# A nanobody against a Clostridium innocuum aminotransferase

The starting nanobody sat with CDR2 against the target's Phe54, Phe61 and Phe109. CDR1 lay along target residues 110 to 115, and CDR3 reached both that stretch and target residues 50 to 54. The target sequence came from a pyridoxal phosphate-dependent class I/II-fold aminotransferase and may represent one domain.

Target: MDGGEGLAEGFEPLHQCQQKTAQHYLKTQLPELHAVESQATYLLWIDCHVLHPFVDQFCDFLHKEHGLLVSKGSAYGKSGEDFIRINIACPNALMRTGLKRLSKGYRAFTKQFSECR

Starting nanobody: QVQLVESGGGPVEAGGSLRLSCAASGRTSRIYAMAWFRQAPGKEREFLSVLLASVGLTSIADSVKGRFTMSRDPAKITVYLQMNGLKPEDTAVYYCAAIRRLSQSPSPDPSEYDDWGQGTQVTVSS

Co-folded model of the target and the binder:
């Protein structure tokens, strides 16, 4: 029996808890967008291919109309063009506010034609 | 279902201009995006442009950028394709298409579009 390294881990780092919270929110409130499965960073990657080819414009819309700044995945090459990145290294309440703004912005950006307005 | 009717096609001399219209009727309150495609004889349908209903943003294919412009009538569910500097290579049947569901992407892939018009012929003489 060798001395195992697996006994060193006593609790999950804070960024992993924030990741799980954000992923749950997206699965329940924004199922059209898909969080990339990652447990190790303060960065949340979201697959927005359902908005192609308007993902960069969605980012601009979020910033301008909803006060939410996200990183454009297109800045990381063509393979990232349908992704956005959100920094969740912040207090939980601020993270939840940002997720609510993302949800509201998505619904406004994808609103169908309406004769009532 | 949404009914789409294209109009404004016809013969035109090279270098000329045409404006195509697509009027939508039926369940138009459910339209997420509208697009223009064309199909030349013996070729597959080619994406030209798409417009998002909510914000009026457009995307246009590189092959026609600078010559074709898509727009909408703010009072109606009608979209337009303004075509300038027409070439014989632009001869095709032009189709209007619509997306109703948010699970579908407003992309160049014609399989994303559920509703199609019958098309209008554009013939550009040299």
């Amino acid at each position: 029996m060798d001395g195992g390294e697996g006994l060193a881990e006593g609790f999950e780092p804070l960024h992993q808890c924030q990741q799980k919270t954000a992923q749950h929110y997206l699965k329940t409130q924004l199922p059209e967008l898909h969080a990339v499965e990652s447990q190790a960073t303060y960065l949340l990657w979201i697959d927005c291919h359902v908005l192609h080819p308007f993902v960069d414009q969605f980012c601009d819309f979020l910033h301008k109309e909803h006060g939410l700044l996200v990183s454009k995945g297109s800045a990381y090459g063509k393979s990232g063009e349908d992704f956005i990145r959100i920094n969740i290294a912040c207090p939980n309440a601020l993270m939840r506010t940002g997720l609510k703004r993302l949800s509201k912005g998505y619904r406004a950006f994808t609103k169908q034609f309406s004769e009532c307005r | 279902q949404v009914q789409l009717v294209e109009s404004g096609g016809g013969p035109v001399e090279a270098g000329g201009s045409l404006r195509l219209s697509c009027a939508a009727s039926g369940r138009t309150s459910r339209i997420y995006a509208m697009a223009w495609f064309r199909q030349a004889p013996g070729k597959e349908r080619e994406f030209l442009s798409v417009l998002l209903a909510s914000v009026g943003l457009t995307s246009i294919a590189d092959s026609v950028k600078g010559r074709f412009t898509m727009s909408r009538d703010p009072a109606k569910i009608t979209v337009y394709l303004q075509m300038n500097g027409l070439k014989p290579e632009d001869t095709a049947v032009y189709y209007c298409a619509a997306i109703r569901r948010l699970s579908q992407s407003p992309s160049p892939d014609p399989s994303e579009y559920d509703d199609w018009g019958q098309g209008t012929q554009v013939t550009v003489s040299s």

All structures and binding effects were computed, with nothing measured experimentally. Numbering runs sequentially along each chain, without an antibody scheme, and every mutation was in the binder.

## CDR2 and its flanking loops

The Leu52 to Pro mutant's predicted affinity was far below that of the starting design. Leu52 had rested against target Phe54 and Phe109, and the mutant could not be placed reliably. Proline probably gave up that hydrophobic packing and may also have distorted the backbone.

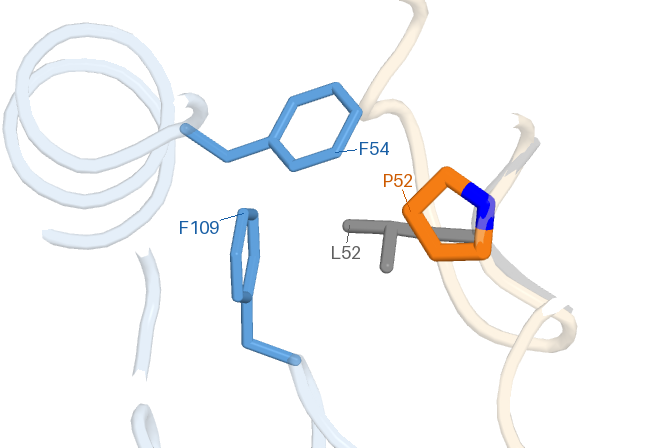
Leu52 to Pro, overlaid on the earlier pose near target Phe54 and Phe109, with the old side chain gray, the new one orange and target residues blue. The close-ups each come from a single predicted structure, whose polar contacts are dashed; the text follows the consensus of the predictions, so the two can differ.

Together, Ser29 to Arg and Pro106 to Ala were predicted to leave binding much weaker. Position 29 stayed peripheral. Ala106 traded proline's packing against target His52 and Phe54 for a backbone hydrogen bond to His52, while binder Ser105 lost its own bond there. The ring may have organized this corner, though neither mutation was tested alone.

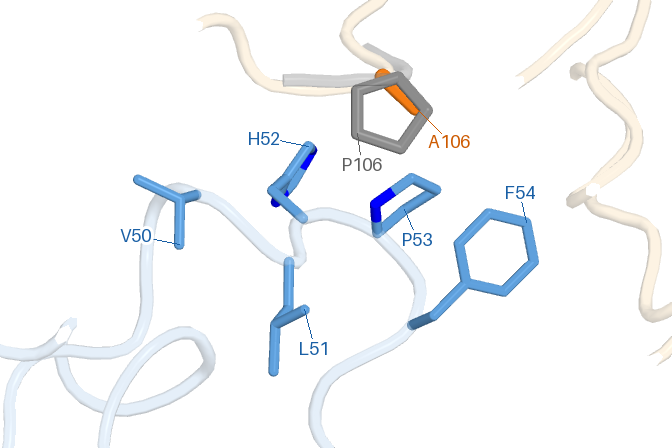
Pro106 to Ala beside target His52, Pro53 and Phe54.

Leu102 to Thr moved predicted binding upward, and this mutant became the current lead. Both side chains touched target Thr110, so the local contact explained little. Elsewhere, binder Val50 reached target Pro53, binder Pro106 reached target Leu51, and binder Thr58 formed a backbone hydrogen bond to target Gln57, although binder Ser54 lost its bond to target Phe109. The smaller residue may have let the loops settle differently.

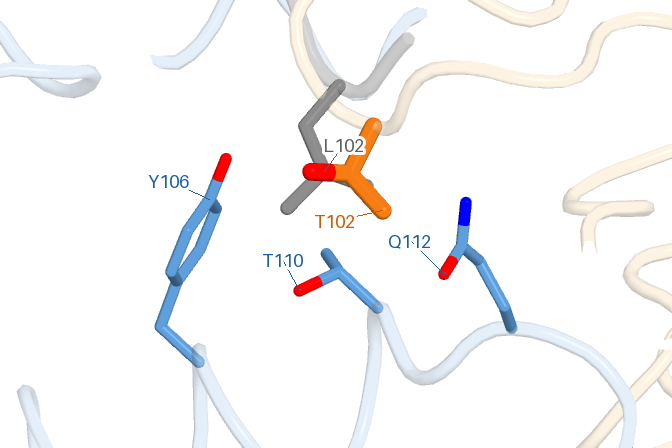
Leu102 to Thr near target Tyr106, Thr110 and Gln112.

Built on that lead, the mutant with Ser54 to Ala and Ser105 to Ile was a much weaker binder in the model. The pose changed, and position 54 lost contact with target Lys111. Position 105 exchanged target Val50 and a hydrogen bond to His52 for target Leu51, Phe54 and Phe113. These new greasy contacts did not make a better interface.

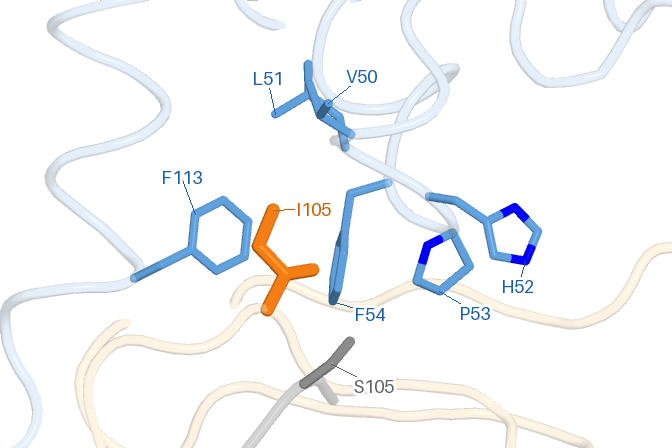
Ser105 to Ile near target Leu51, His52, Phe54 and Phe113, with the old binder overlaid on the new pose.

The Val55 to Ser mutant's estimated affinity was close to the current lead's, and it was not kept. Serine gave up valine's contacts with target Phe61 and Phe109, and binder Leu57 left target Gln57. Despite its hydrophobic partners, this valine apparently contributed little.

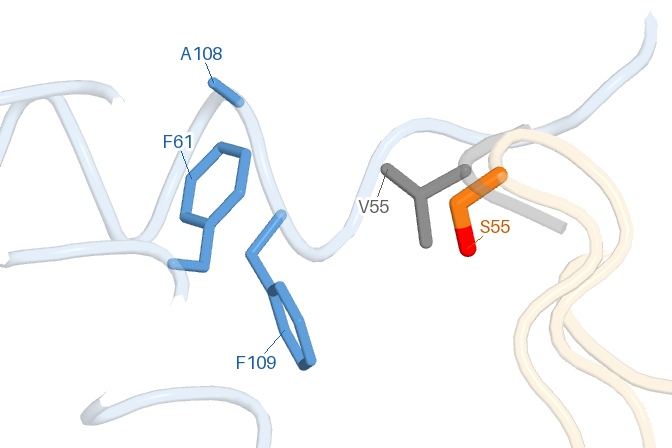
Val55 to Ser beside target Phe61, Ala108 and Phe109.

Val50 to Ala was expected to loosen binding greatly. The binder's valine had covered target Pro53 and Phe54, whereas alanine only grazed Phe54. The contacts recently gained by binder Thr58 and Pro106 also vanished, suggesting that valine's bulk helped seat the surrounding loops.

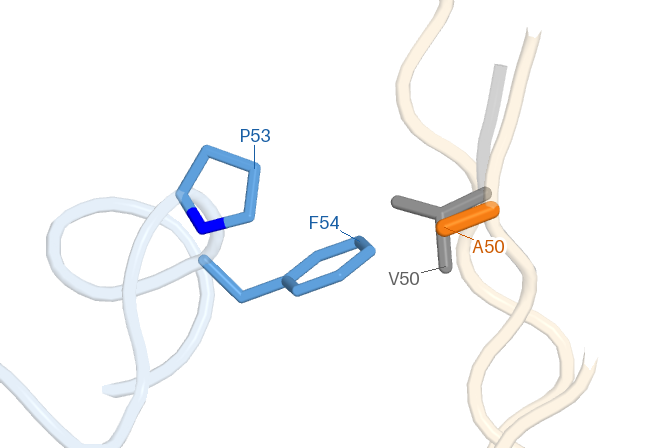
Val50 to Ala facing target Pro53 and Phe54.

## The serines of CDR2 and CDR3

With Ser54 to Gly, predicted binding rose, and the mutation joined Thr102 in the current lead. Serine had leaned on target Lys111, while glycine only brushed Lys111, Gln112 and Phe113. No new contact explained the gain, though glycine may have eased a tight turn.

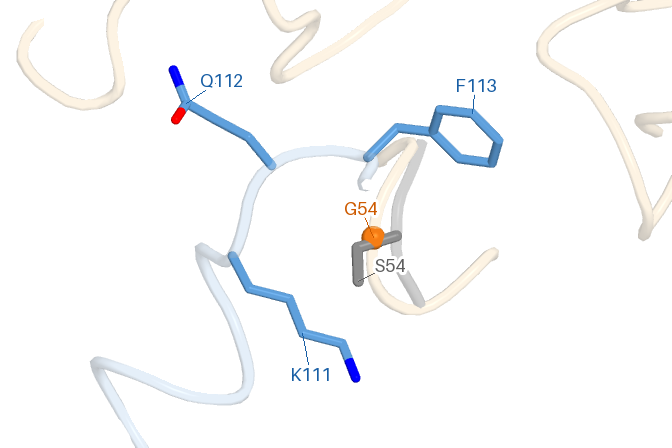
Ser54 to Gly alongside target Lys111, Gln112 and Phe113.

The Ser105 to Gly mutant was computed to be a weaker binder than this lead. Serine had touched target Val50 and hydrogen-bonded to the backbone of target His52. Glycine lost the bond and most of the packing, and binder Pro106 slipped off His52. Here the hydroxyl seemed to anchor the loop.

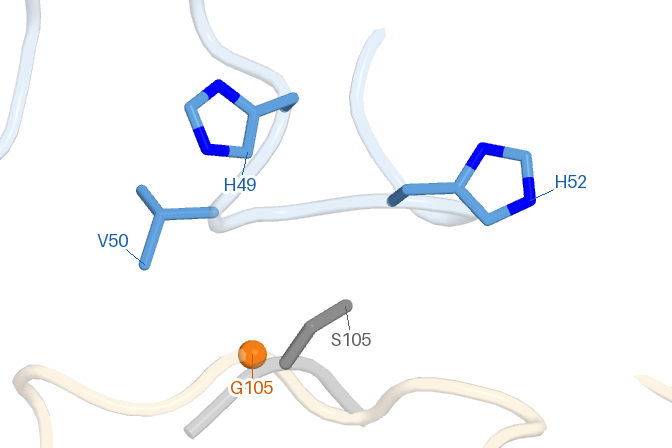
Ser105 to Gly near target His49, Val50 and His52.

For Ser59 to Phe, estimated affinity fell far below the current lead's. Serine had sat against target Phe54, and the mutant had no dependable docking arrangement. There was probably too little room for another ring.

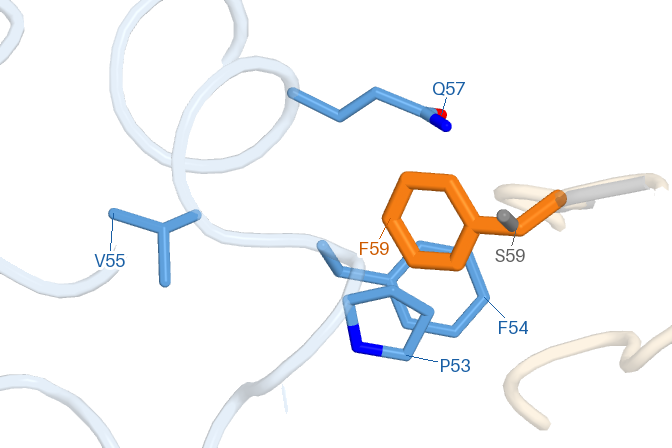
Ser59 to Phe, overlaid on the earlier pose near target Pro53, Phe54 and Gln57.

## Around target Gln112, Phe113 and Phe54

Ala53 to Met with Thr102 to His was predicted to tighten binding, and both were carried forward. Methionine lay against target Phe113, which alanine had only skimmed. Histidine kept target Thr110 and added Glu32 and Tyr106, plausibly suiting a surface both polar and aromatic. Binder Arg30 also gained a hydrogen bond to target Gln112, and framework Ile77 engaged target Ser114 and Glu115. The credit could not be divided between the mutations.

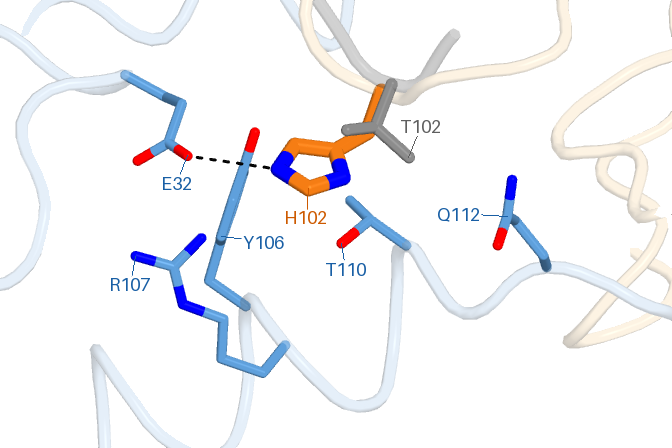
Thr102 to His near target Glu32, Tyr106 and Thr110.

Met53 to Ala combined with Gln104 to Trp sent predicted binding sharply downward. Alanine still contacted target Phe113, along with Gln112, but tryptophan found no lasting partner where glutamine had brushed target Val50. Binder Arg30 let go of target Gln112, and binder Thr58 of target Gln57. Earlier leads had tolerated Ala53, which cast suspicion on the tryptophan without isolating it.

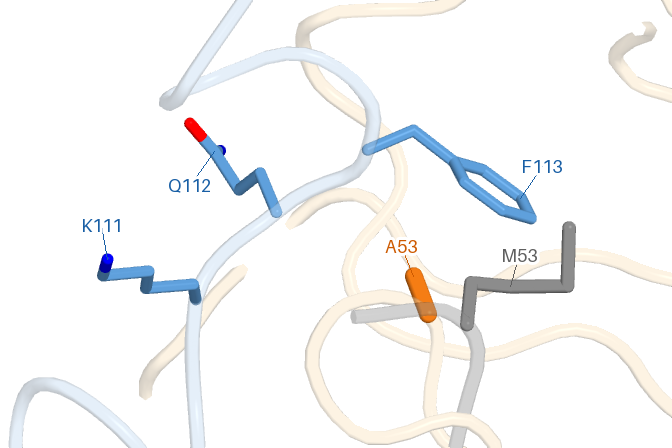
Met53 to Ala beside target Lys111, Gln112 and Phe113.

The mutant carrying Arg30 to Gly and Leu52 to Lys was modelled as a far weaker binder, and its placement was uncertain. Glycine removed the side chain that had engaged target Gln112, and lysine put a charge where leucine had met target Phe54 and Phe109. Either could have been enough.

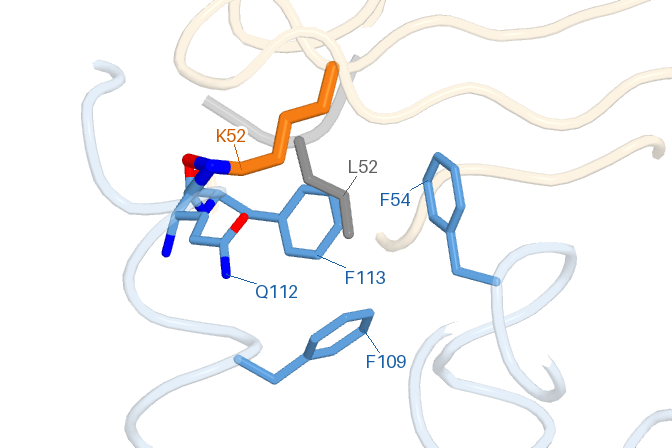
Leu52 to Lys with target Phe54, Phe109, Gln112 and Phe113.

The Ser59 to Leu mutant's predicted affinity was much lower than the current lead's. As with phenylalanine, no trustworthy complex emerged, supporting the idea that the space beside target Phe54 suited only a small residue.

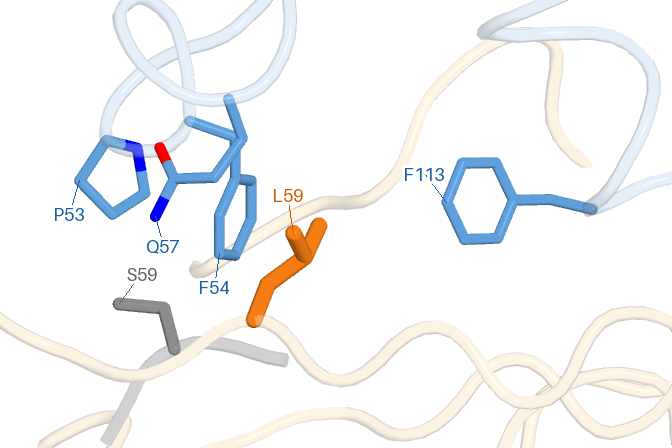
Ser59 to Leu, overlaid on the earlier pose near target Pro53, Phe54 and Gln57.

## Backbone contacts and neighboring side chains

Ile31 to Val was expected to leave binding about as tight, and isoleucine stayed. The backbone hydrogen bond to target Phe113 survived, as one would expect with a similarly branched side chain.

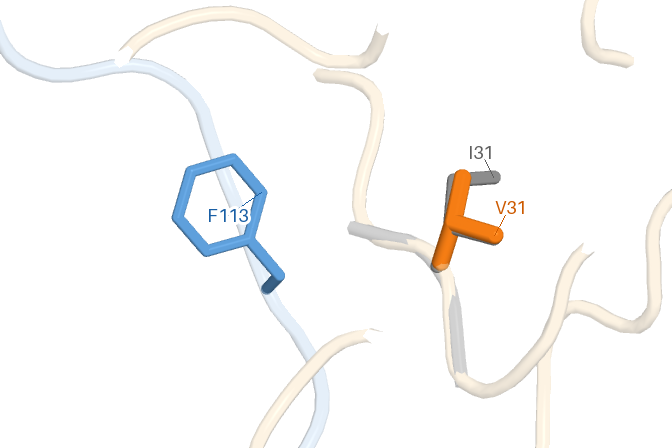
Ile31 to Val beside target Phe113.

Thr58 to Val likewise shifted predicted binding in neither direction and was not adopted. This position bonded to target Gln57 through its backbone, so the hydroxyl appeared dispensable.

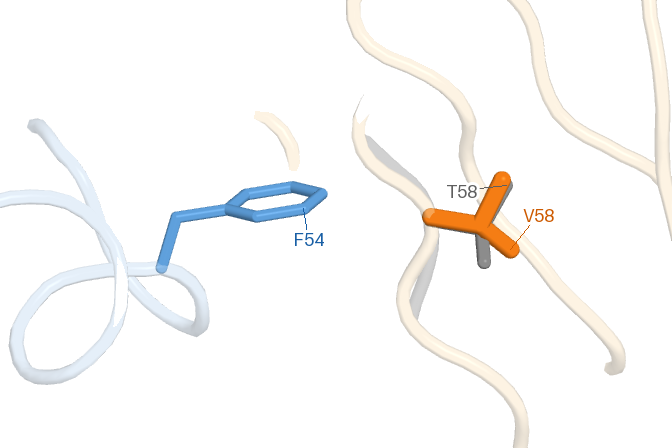
Thr58 to Val near target Phe54.

With Arg100 to Lys and Ser103 to Leu, the model gave a much weaker binder and no reliable placement. Arg100 had bonded through its backbone to target Gln112, and Ser103 had only grazed target Val50. Those contacts did not explain the loss, although CDR3 may have changed shape.

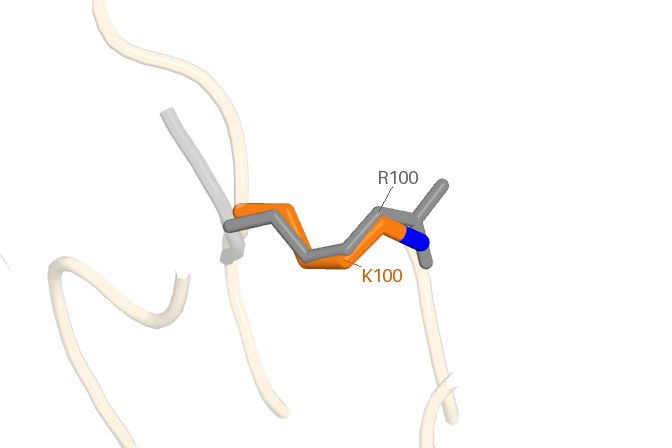
Arg100 to Lys, overlaid on the earlier pose, with no target residue near enough to draw.

For Leu52 to Ser with Ser105 to Val, estimated affinity was far below the current lead's, again without a settled complex. The pair removed both the leucine against target Phe54 and Phe109 and the hydroxyl bonded to target His52. Each position had already looked sensitive, so both may have contributed.

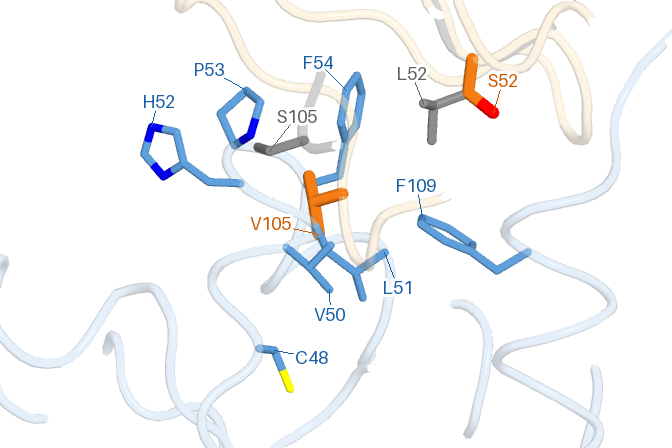
Leu52 to Ser and Ser105 to Val, overlaid on the earlier pose near target Val50, His52, Phe54 and Phe109.

## The interface as a whole

The best design carried Ala53 to Met, Ser54 to Gly and Leu102 to His. It was predicted to bind far better than the start, with a confidently modelled interface, although binder Arg27 lay near the like-charged target Arg117.

Final nanobody: QVQLVESGGGPVEAGGSLRLSCAASGRTSRIYAMAWFRQAPGKEREFLSVLLMGVGLTSIADSVKGRFTMSRDPAKITVYLQMNGLKPEDTAVYYCAAIRRHSQSPSPDPSEYDDWGQGTQVTVSS

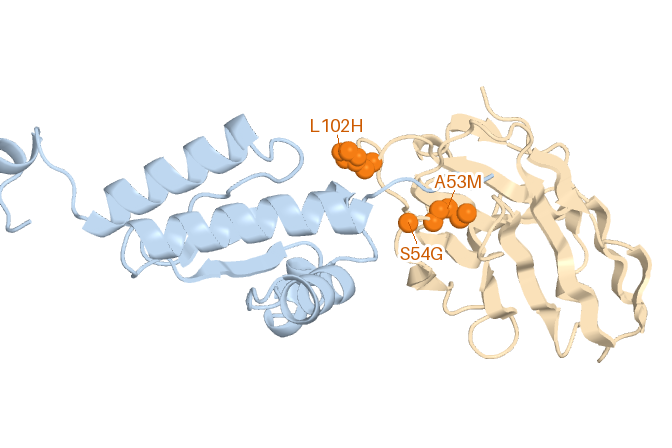
The final complex, with the target pale blue, the binder pale orange and side chains differing from the start as orange spheres.

The predictions favored hydrophobic cover for target Phe54 and Phe109, supplied by binder Val50 and Leu52, with a small serine at 59. Near target His52 they favored the binder's Ser105 hydroxyl and, less certainly, its Pro106 ring. Along the target's C-terminal stretch they favored glycine at binder position 54 and, as a pair, Met53 against target Phe113 and His102 against target Glu32, Tyr106 and Thr110. Backbone hydrogen bonds to target Gln57, Gln112 and Phe113 completed the interface, and binder positions 31, 55 and 58 tolerated the modest changes tried.

The predictions argued against shrinking binder Val50, adding bulk at 59, removing the hydroxyl at 105, or replacing Leu52 with proline or, on evidence from paired mutations, a polar or charged residue.